# Nanobody substitutions against a Blastocystis thioredoxin domain-containing protein

The target was a thioredoxin domain-containing protein from Blastocystis: MDYQKLFGATLASKNGPVPTSDLAGKVVGLYFSAHWCPPCRMFTPKLRQTYLQLKAAGKDFEVVFCSFDRSQRDFEEYFGTMPWLAVPFDREDLRQSLGNTFDVSGIPTLLLMDESGVYNSDGRTSVMMNPQGFPWK

The starting nanobody, numbered sequentially along its chain, was: EVQLQASGGGLVQAGGSLRLSCAASRSVSSFLVMGWYRQAPGKQRELVASIIDDGTTYYPDSVKGRFAISRDNAENTVYLQMNSLKPEDTAVYYCNTLYDSSLEFWGQGTQVTVSS

Co-folded model of the target and the binder:
Amino acid sequence: MDYQKLFGATLASKNGPVPTSDLAGKVVGLYFSAHWCPPCRMFTPKLRQTYLQLKAAGKDFEVVFCSFDRSQRDFEEYFGTMPWLAVPFDREDLRQSLGNTFDVSGIPTLLLMDESGVYNSDGRTSVMMNPQGFPWK
Amino acid sequence: EVQLQASGGGLVQAGGSLRLSCAASRSVSSFLVMGWYRQAPGKQRELVASIIDDGTTYYPDSVKGRFAISRDNAENTVYLQMNSLKPEDTAVYYCNTLYDSSLEFWGQGTQVTVSS
């Protein structure tokens, strides 16, 4: 999987843009979500806990949030609760392209991928039911 | 900008104890993950303890039961309590923090030497 082709050259972080090349060698969770979505708001804290536990254990895991929010303000408010990276909100072309490429029909959706591609299209269930099972292959 | 200041290293006999301190220039409650690593001569740096913002801790088997990480928000400091020290624990110890997934800070190392 070519992360730069999927996400463009830079990703959003709370401390400004970072190069997409920082994803190299990591398992990536592509997280489709929105602040207006109650099931998303229920799942995000669980994903946050799992993400931090994996970072604390030294695992090479990163999450990229792809927002379905309808305004920059709603995106920023929701992203502010997240410890990971995001597709820049002003790249609506990339956000729509990712949803179409992976045939995302509902949110929350978590796709787990590495350089070989998406290997688990139901990462939400994996995190909820087996949080200790990283990388969920 | 986060500055981390590690201290508390020294010479100790096998079986003894040391407590390392890592003072931070910002509130430790704002960090997502804080960790202690060590590097012995000729070896790669290895994680020896970490703590996440909800207080959950992790230890590798080599130190589990002997080392304890904690944080003190009032003192703005992260500690590593090292008990039952062995000559194999001799290394330079470093603290680090993850403030954001893209932003990691490291302190200067402190030498721990355990004599047989």

All structures here were modeled, and every effect on binding is a prediction drawn from them, not a measurement.

## CDR2 and the CDR3 loop

The first variant put tyrosine in place of the nanobody's Ile52 and leucine in place of its Asp100. In the starting design, which served as the parent, Ile52 rested against the target's Leu52, while Asp100 hydrogen-bonded to target Ser13, Asn15 and the backbone of Lys14 and Asn15. The pair was computed to be strongly unfavorable, and no reliable binding pose emerged. A leucine side chain cannot make those hydrogen bonds, and tyrosine may have been too bulky, but either could have been responsible.

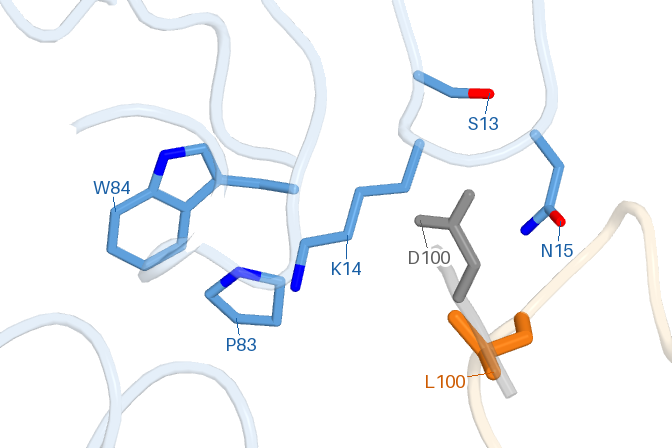
Leucine in place of Asp100, laid onto the parent's pose near target Ser13, Lys14 and Asn15, with the old side chain gray, the new one orange and target residues blue. Here and below, any dashes link polar atoms that lie close in one sampled model; only those that persist from model to model count as bonds in the text.

Next came tryptophan in place of Ser101, a CDR3 residue that lay against target Trp84 and shared a backbone-to-backbone hydrogen bond with target Pro83. This was computed to be highly unfavorable. The model could not settle on a complex, perhaps because the large, rigid indole did not fit where the two backbones met.

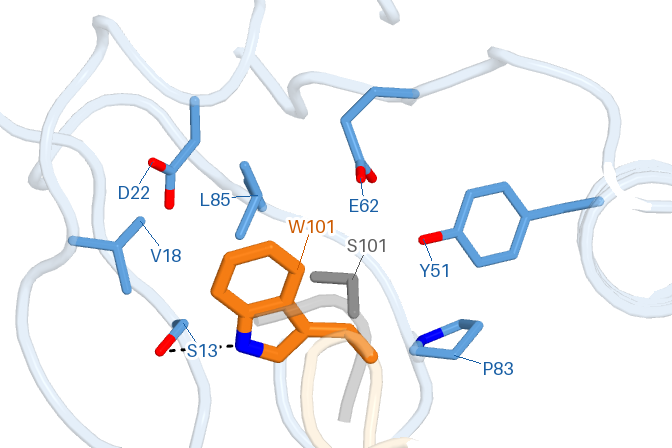
Tryptophan in place of Ser101, with target Tyr51, Glu62, Pro83 and Leu85.

Phenylalanine was then tried in place of the same serine beside target Pro83 and Trp84. Its computed effect was about neutral. The nanobody shifted, leaving the ring only grazing target Lys14. Ile52 picked up target Gln49, while Leu32, Val33 and Leu103 lost target Pro83, Ala56 and Asn15, respectively. The ring seemed to be tolerated through rearrangement, without finding a pocket.

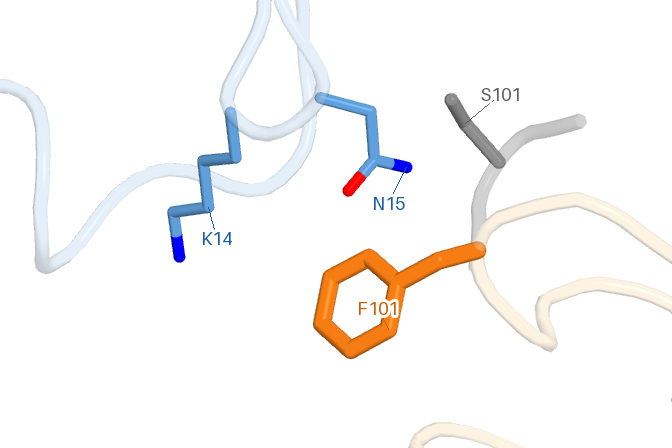
Phenylalanine in place of Ser101 near target Lys14 and Asn15, with the parent laid onto the new pose.

In CDR2, aspartate went in place of Ser50, which touched target Ala56 and hydrogen-bonded to its backbone. The substitution was computed to be unfavorable. The nanobody adopted a different pose, with Asp50 forming a salt bridge to target Arg48. A carboxylate cannot donate a hydrogen bond to a backbone carbonyl, so it may have suited the original site poorly.

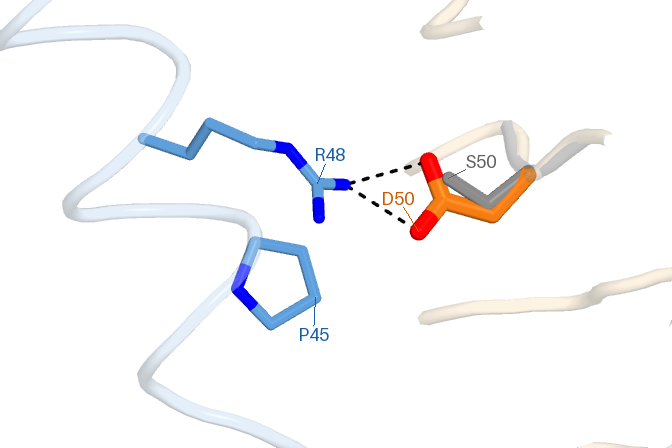
Aspartate in place of Ser50 near target Pro45 and Arg48, with the parent laid onto the new pose.

Aspartate was also tested in place of Ser101, the partner of target Pro83 and Trp84. The result was computed to be unfavorable, and no dependable pose was found. A negative charge may have been unwelcome near these largely nonpolar residues and the target's acidic Glu62.

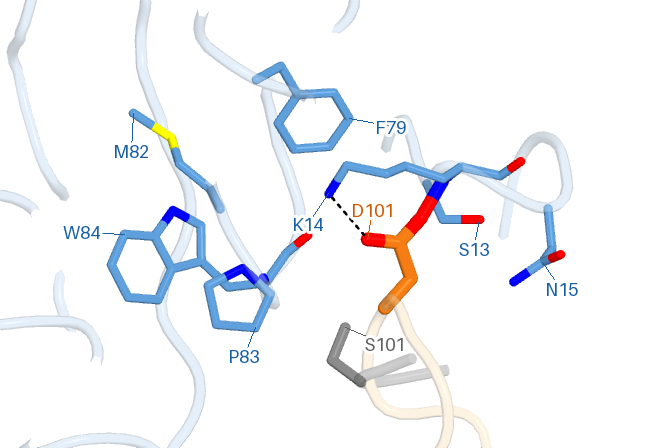
Aspartate in place of Ser101, with target Asn15, Phe79, Pro83 and Trp84.

## Around the target's Lys55 and Ala56

One variant combined isoleucine in place of Ser50 with phenylalanine in place of Leu98. The serine had hydrogen-bonded to target Ala56, and the leucine had leaned on the neighboring Lys55. Together they were computed to be very unfavorable, leaving the pose uncertain. Both added bulk against the end of a target helix and isoleucine removed a hydroxyl, though their effects could not be separated.

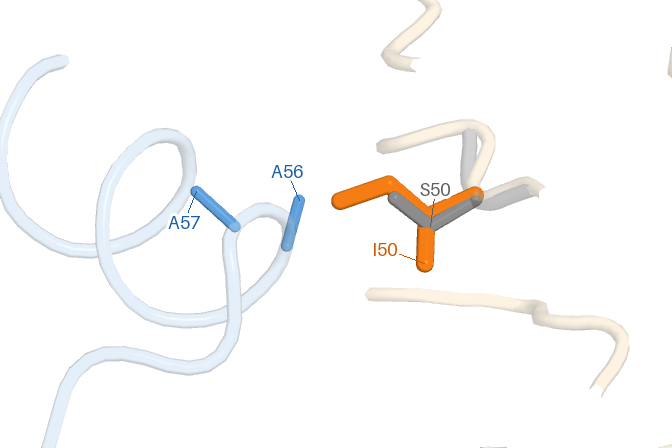
Isoleucine in place of Ser50, laid onto the parent's pose beside target Ala56 and Ala57.

Aspartate in place of Ser50 returned, now with arginine in place of Tyr99. These residues had contacted target Ala56 and Asn15, respectively. The combination was computed to be strongly unfavorable and yielded no credible complex. Since aspartate alone had cost less, losing the aromatic ring or adding a charge at position 99 probably deepened the penalty.

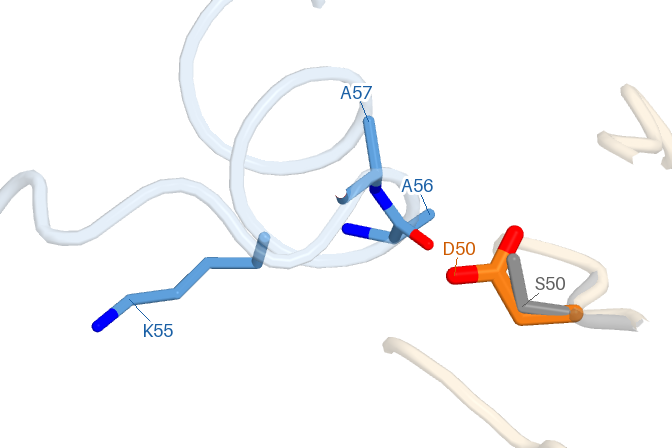
Aspartate in place of Ser50, laid onto the parent's pose near target Lys55, Ala56 and Ala57.

## CDR2 and the Arg48 end of the helix

Proline was introduced in place of Asp54, a CDR2 residue with no consistent target contact. The computed outcome was essentially unchanged. Proline made no steady contact either, but Ile52 reached target Gln53, and the nanobody's Asp53 lost its salt bridge to target Arg48. The gain and loss may have offset each other.

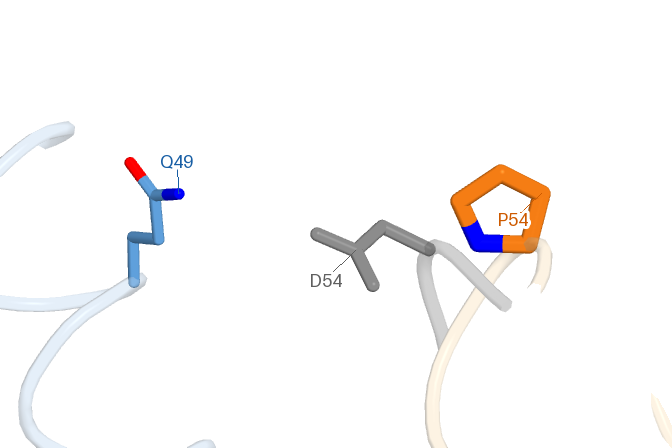
Proline in place of Asp54, with target Gln49.

The following variant had tyrosine in place of the unengaged Asp54 and alanine in place of Ser101, which adjoined target Pro83 and Trp84. This pair, too, was computed to be neutral. Tyr54 hydrogen-bonded to target Arg48 and lay against Gln49. Ala101 kept the backbone bond to target Pro83 and touched both Trp84 and Leu85. The serine hydroxyl appeared dispensable here, and the extra contacts brought no predicted gain.

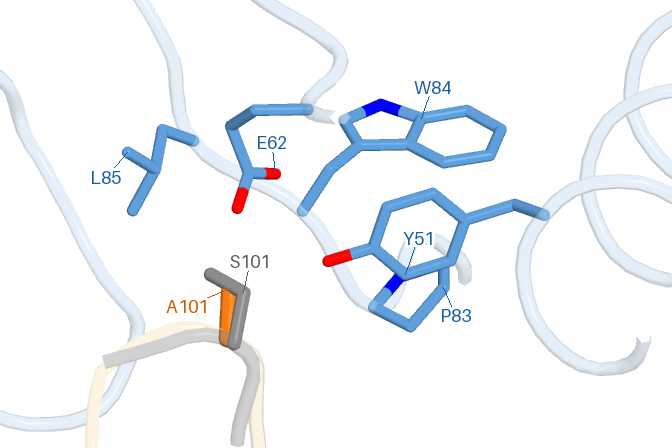
Alanine in place of Ser101, with target Pro83, Trp84 and Leu85.

Arginine in place of Ile52 was paired with asparagine in place of Asp53. The former residue had contacted the target's Leu52, and the latter had formed the salt bridge to its Arg48. Computed to be markedly unfavorable, the variant had no trustworthy pose. Removing a negative charge and adding a positive one near target Arg48 could have turned attraction into repulsion, although neither substitution was tested alone.

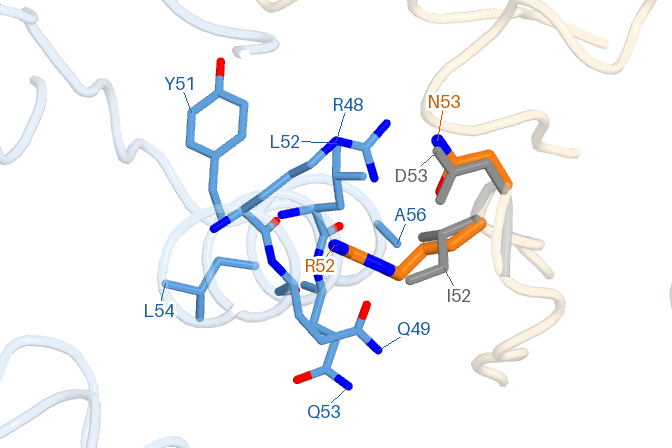
Arginine in place of Ile52 and asparagine in place of Asp53, laid onto the parent's pose near target Arg48, Gln49 and Leu52.

Leucine was tried by itself in place of Ser50, the hydrogen-bond partner of target Ala56. It was computed to be highly unfavorable, and the model again failed to place the nanobody convincingly. Along with the aspartate and isoleucine variants, this suggested that position 50 needed a small, uncharged side chain.

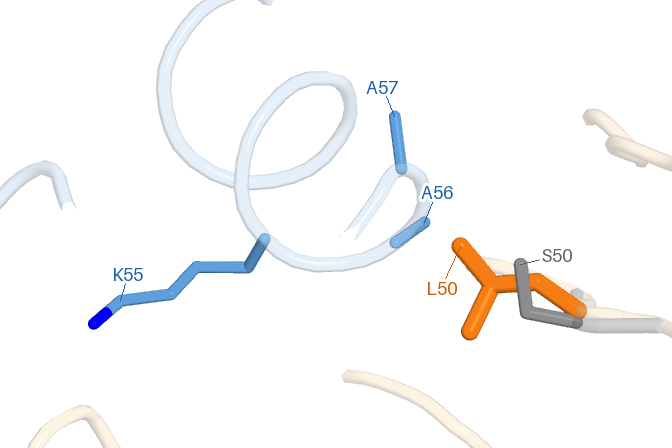
Leucine in place of Ser50, laid onto the parent's pose near target Lys55, Ala56 and Ala57.

## The CDR3 flank and CDR1

Isoleucine in place of Leu103 altered a CDR3 residue that touched target Asn15. The computed effect was negligible. Ile103 made no lasting contact, Val33 left target Ala56, and Ser101 let go of target Pro83 and Trp84. Meanwhile, the nanobody's Ile52 and Thr56 engaged target Gln49, through packing and a hydrogen bond, which may have compensated.

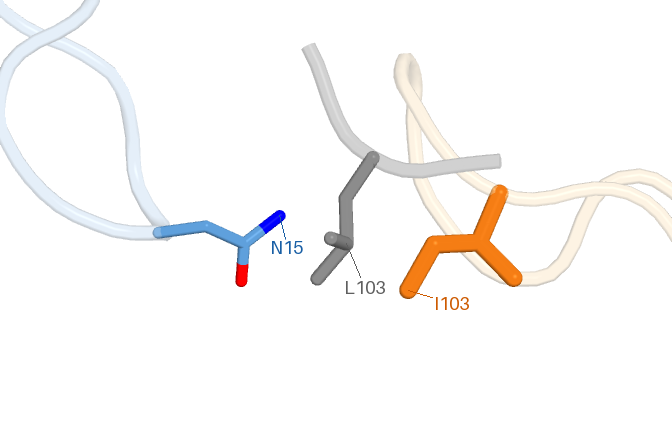
Isoleucine in place of Leu103, with target Asn15.

In CDR1, proline went in place of Val33, which sat against target Ala56. This was computed to be severely unfavorable, with no well-defined complex. Proline lacks a backbone NH and restricts the chain, so it may have distorted the nanobody where CDR1 enters a strand.

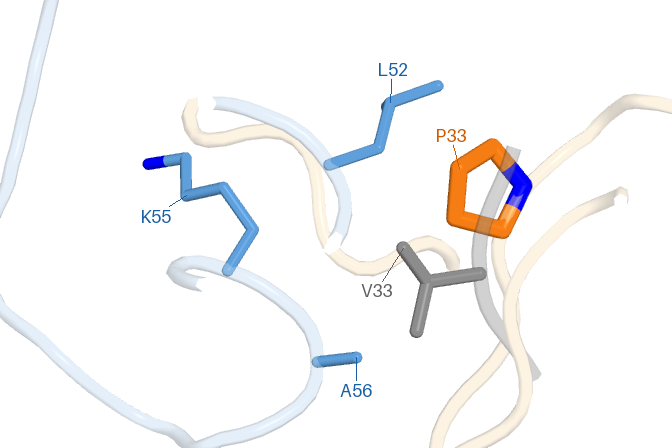
Proline in place of Val33, with target Leu52, Lys55 and Ala56.

## The helix face and the Trp84 patch

Leucine in place of Ile52 reshaped the side chain that met the target's Leu52. The substitution was computed to be favorable, and this variant became the parent. The new leucine kept that contact and added target Gln49. The nanobody's Ser50 and Thr56 gained hydrogen bonds to target Gln53 and Gln49, respectively. Ser101 traded its backbone-to-backbone bond with target Pro83 and its contact with Trp84 for a backbone bond to Lys55, and Leu32 also left target Pro83. Moving the branch point outward probably let a side chain of the same size sit better on the helix.

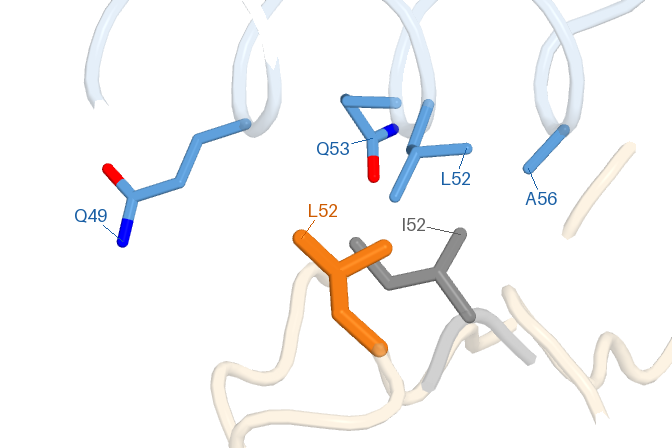
Leucine in place of Ile52, with target Gln49, Leu52, Gln53 and Ala56.

The new parent received arginine in place of Ser101 and glutamine in place of Leu103. Ser101 now hydrogen-bonded to target Lys55 and the backbone of Pro83, while Leu103 had no steady partner. The pair was computed to be strongly favorable and was carried forward as the parent. Arg101 formed a salt bridge with target Glu62 and lay along Trp84 and Leu85, despite coming close to the like charges of Lys26 and Lys55. Gln103 made no stable contact. Arginine's flexible stem and charged tip plausibly suited this mixed surface, but a contribution from glutamine could not be excluded.

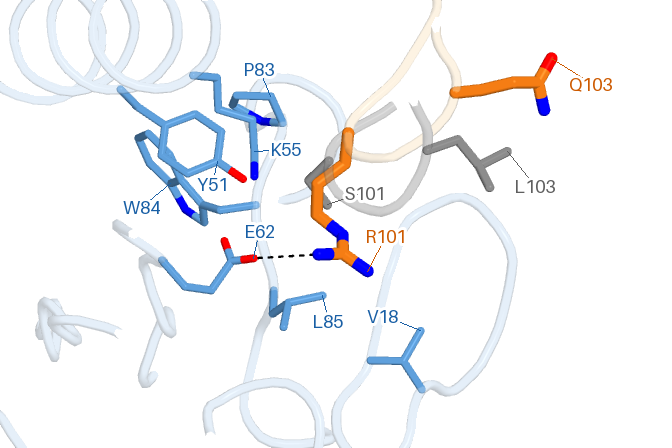
Arginine in place of Ser101 and glutamine in place of Leu103, with target Lys55, Glu62, Trp84 and Leu85.

Isoleucine was then put in place of Val33, which in this parent touched the target's Leu52. The effect was computed to be unfavorable. Ile33 contacted both Leu52 and Ala56 of the target, so the contacts did not explain the loss, though the extra carbon may have crowded the site.

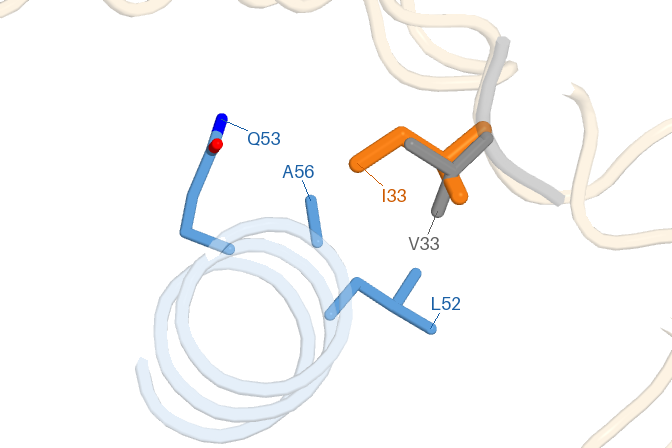
Isoleucine in place of Val33, with target Leu52, Gln53 and Ala56.

Another variant carried serine in place of Asp54 and alanine in place of Arg101. Asp54 had by now acquired a hydrogen bond to target Gln49, and Arg101 held the salt bridge to target Glu62. The combination was computed to be very unfavorable. The pose shifted, and Ser54 had no steady partner. Ala101 still touched target Trp84 and Leu85 and bonded to the Pro83 backbone, but could not pair with Glu62. Val33 and Ser50 returned to target Ala56 as framework Tyr37 and Leu47 left it, and the nanobody's Leu52 lost target Gln49. The result fitted an important role for the salt bridge, without isolating it from the loss of Asp54.

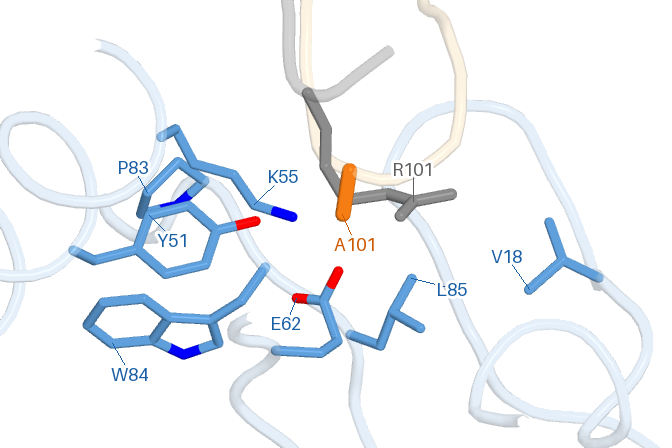
Alanine in place of Arg101, with target Glu62, Pro83, Trp84 and Leu85.

## What the target favors

The best design had leucine in place of Ile52, arginine in place of Ser101 and glutamine in place of Leu103. Its interface was modeled with confidence, and its predicted binding was far better than at the start.

Its sequence was: EVQLQASGGGLVQAGGSLRLSCAASRSVSSFLVMGWYRQAPGKQRELVASILDDGTTYYPDSVKGRFAISRDNAENTVYLQMNSLKPEDTAVYYCNTLYDRSQEFWGQGTQVTVSS

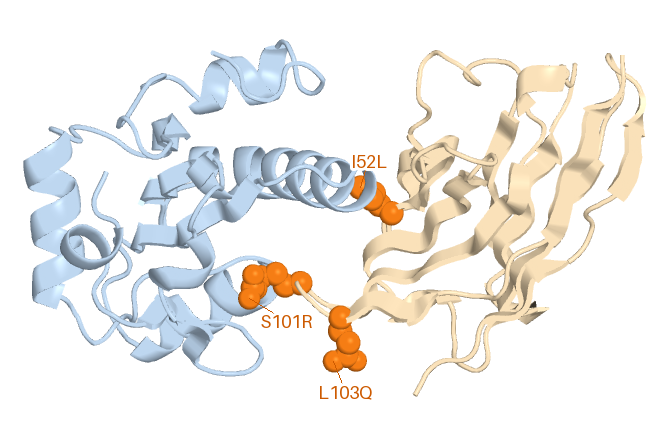
The final complex, with the target pale blue, the nanobody pale orange and the side chains that differ from the start as orange spheres.

The predictions favored modest aliphatic side chains at nanobody positions 32, 33 and 52, gathered around the target's Leu52, with valine preferred at 33 and leucine at 52. Polar partners served the same helix: the nanobody's Asp53 paired with target Arg48, and its Asp54 and Thr56 hydrogen-bonded to target Gln49. Farther along, Tyr58 covered target Gln53, Leu98 met Lys55, and framework Tyr37 and Leu47 held the helix end at Ala56 and Ala57.

In CDR3, the models favored a long, positively charged residue at 101, able to cross target Trp84 and Leu85 and reach Glu62, alongside Asp100 as a hydrogen-bond partner for target Asn15. Position 103 made no steady contact in the best design and seemed permissive.

The predictions argued against larger or charged residues at 50, proline or isoleucine at 33, and tryptophan or aspartate at 101. Tyrosine or arginine at 52, and replacements at 53 and 98 through 100, were suspect only from paired substitutions. Added contacts alone did not ensure better predicted binding, and the gains came with side chains whose shape or charge appeared to match the target surface.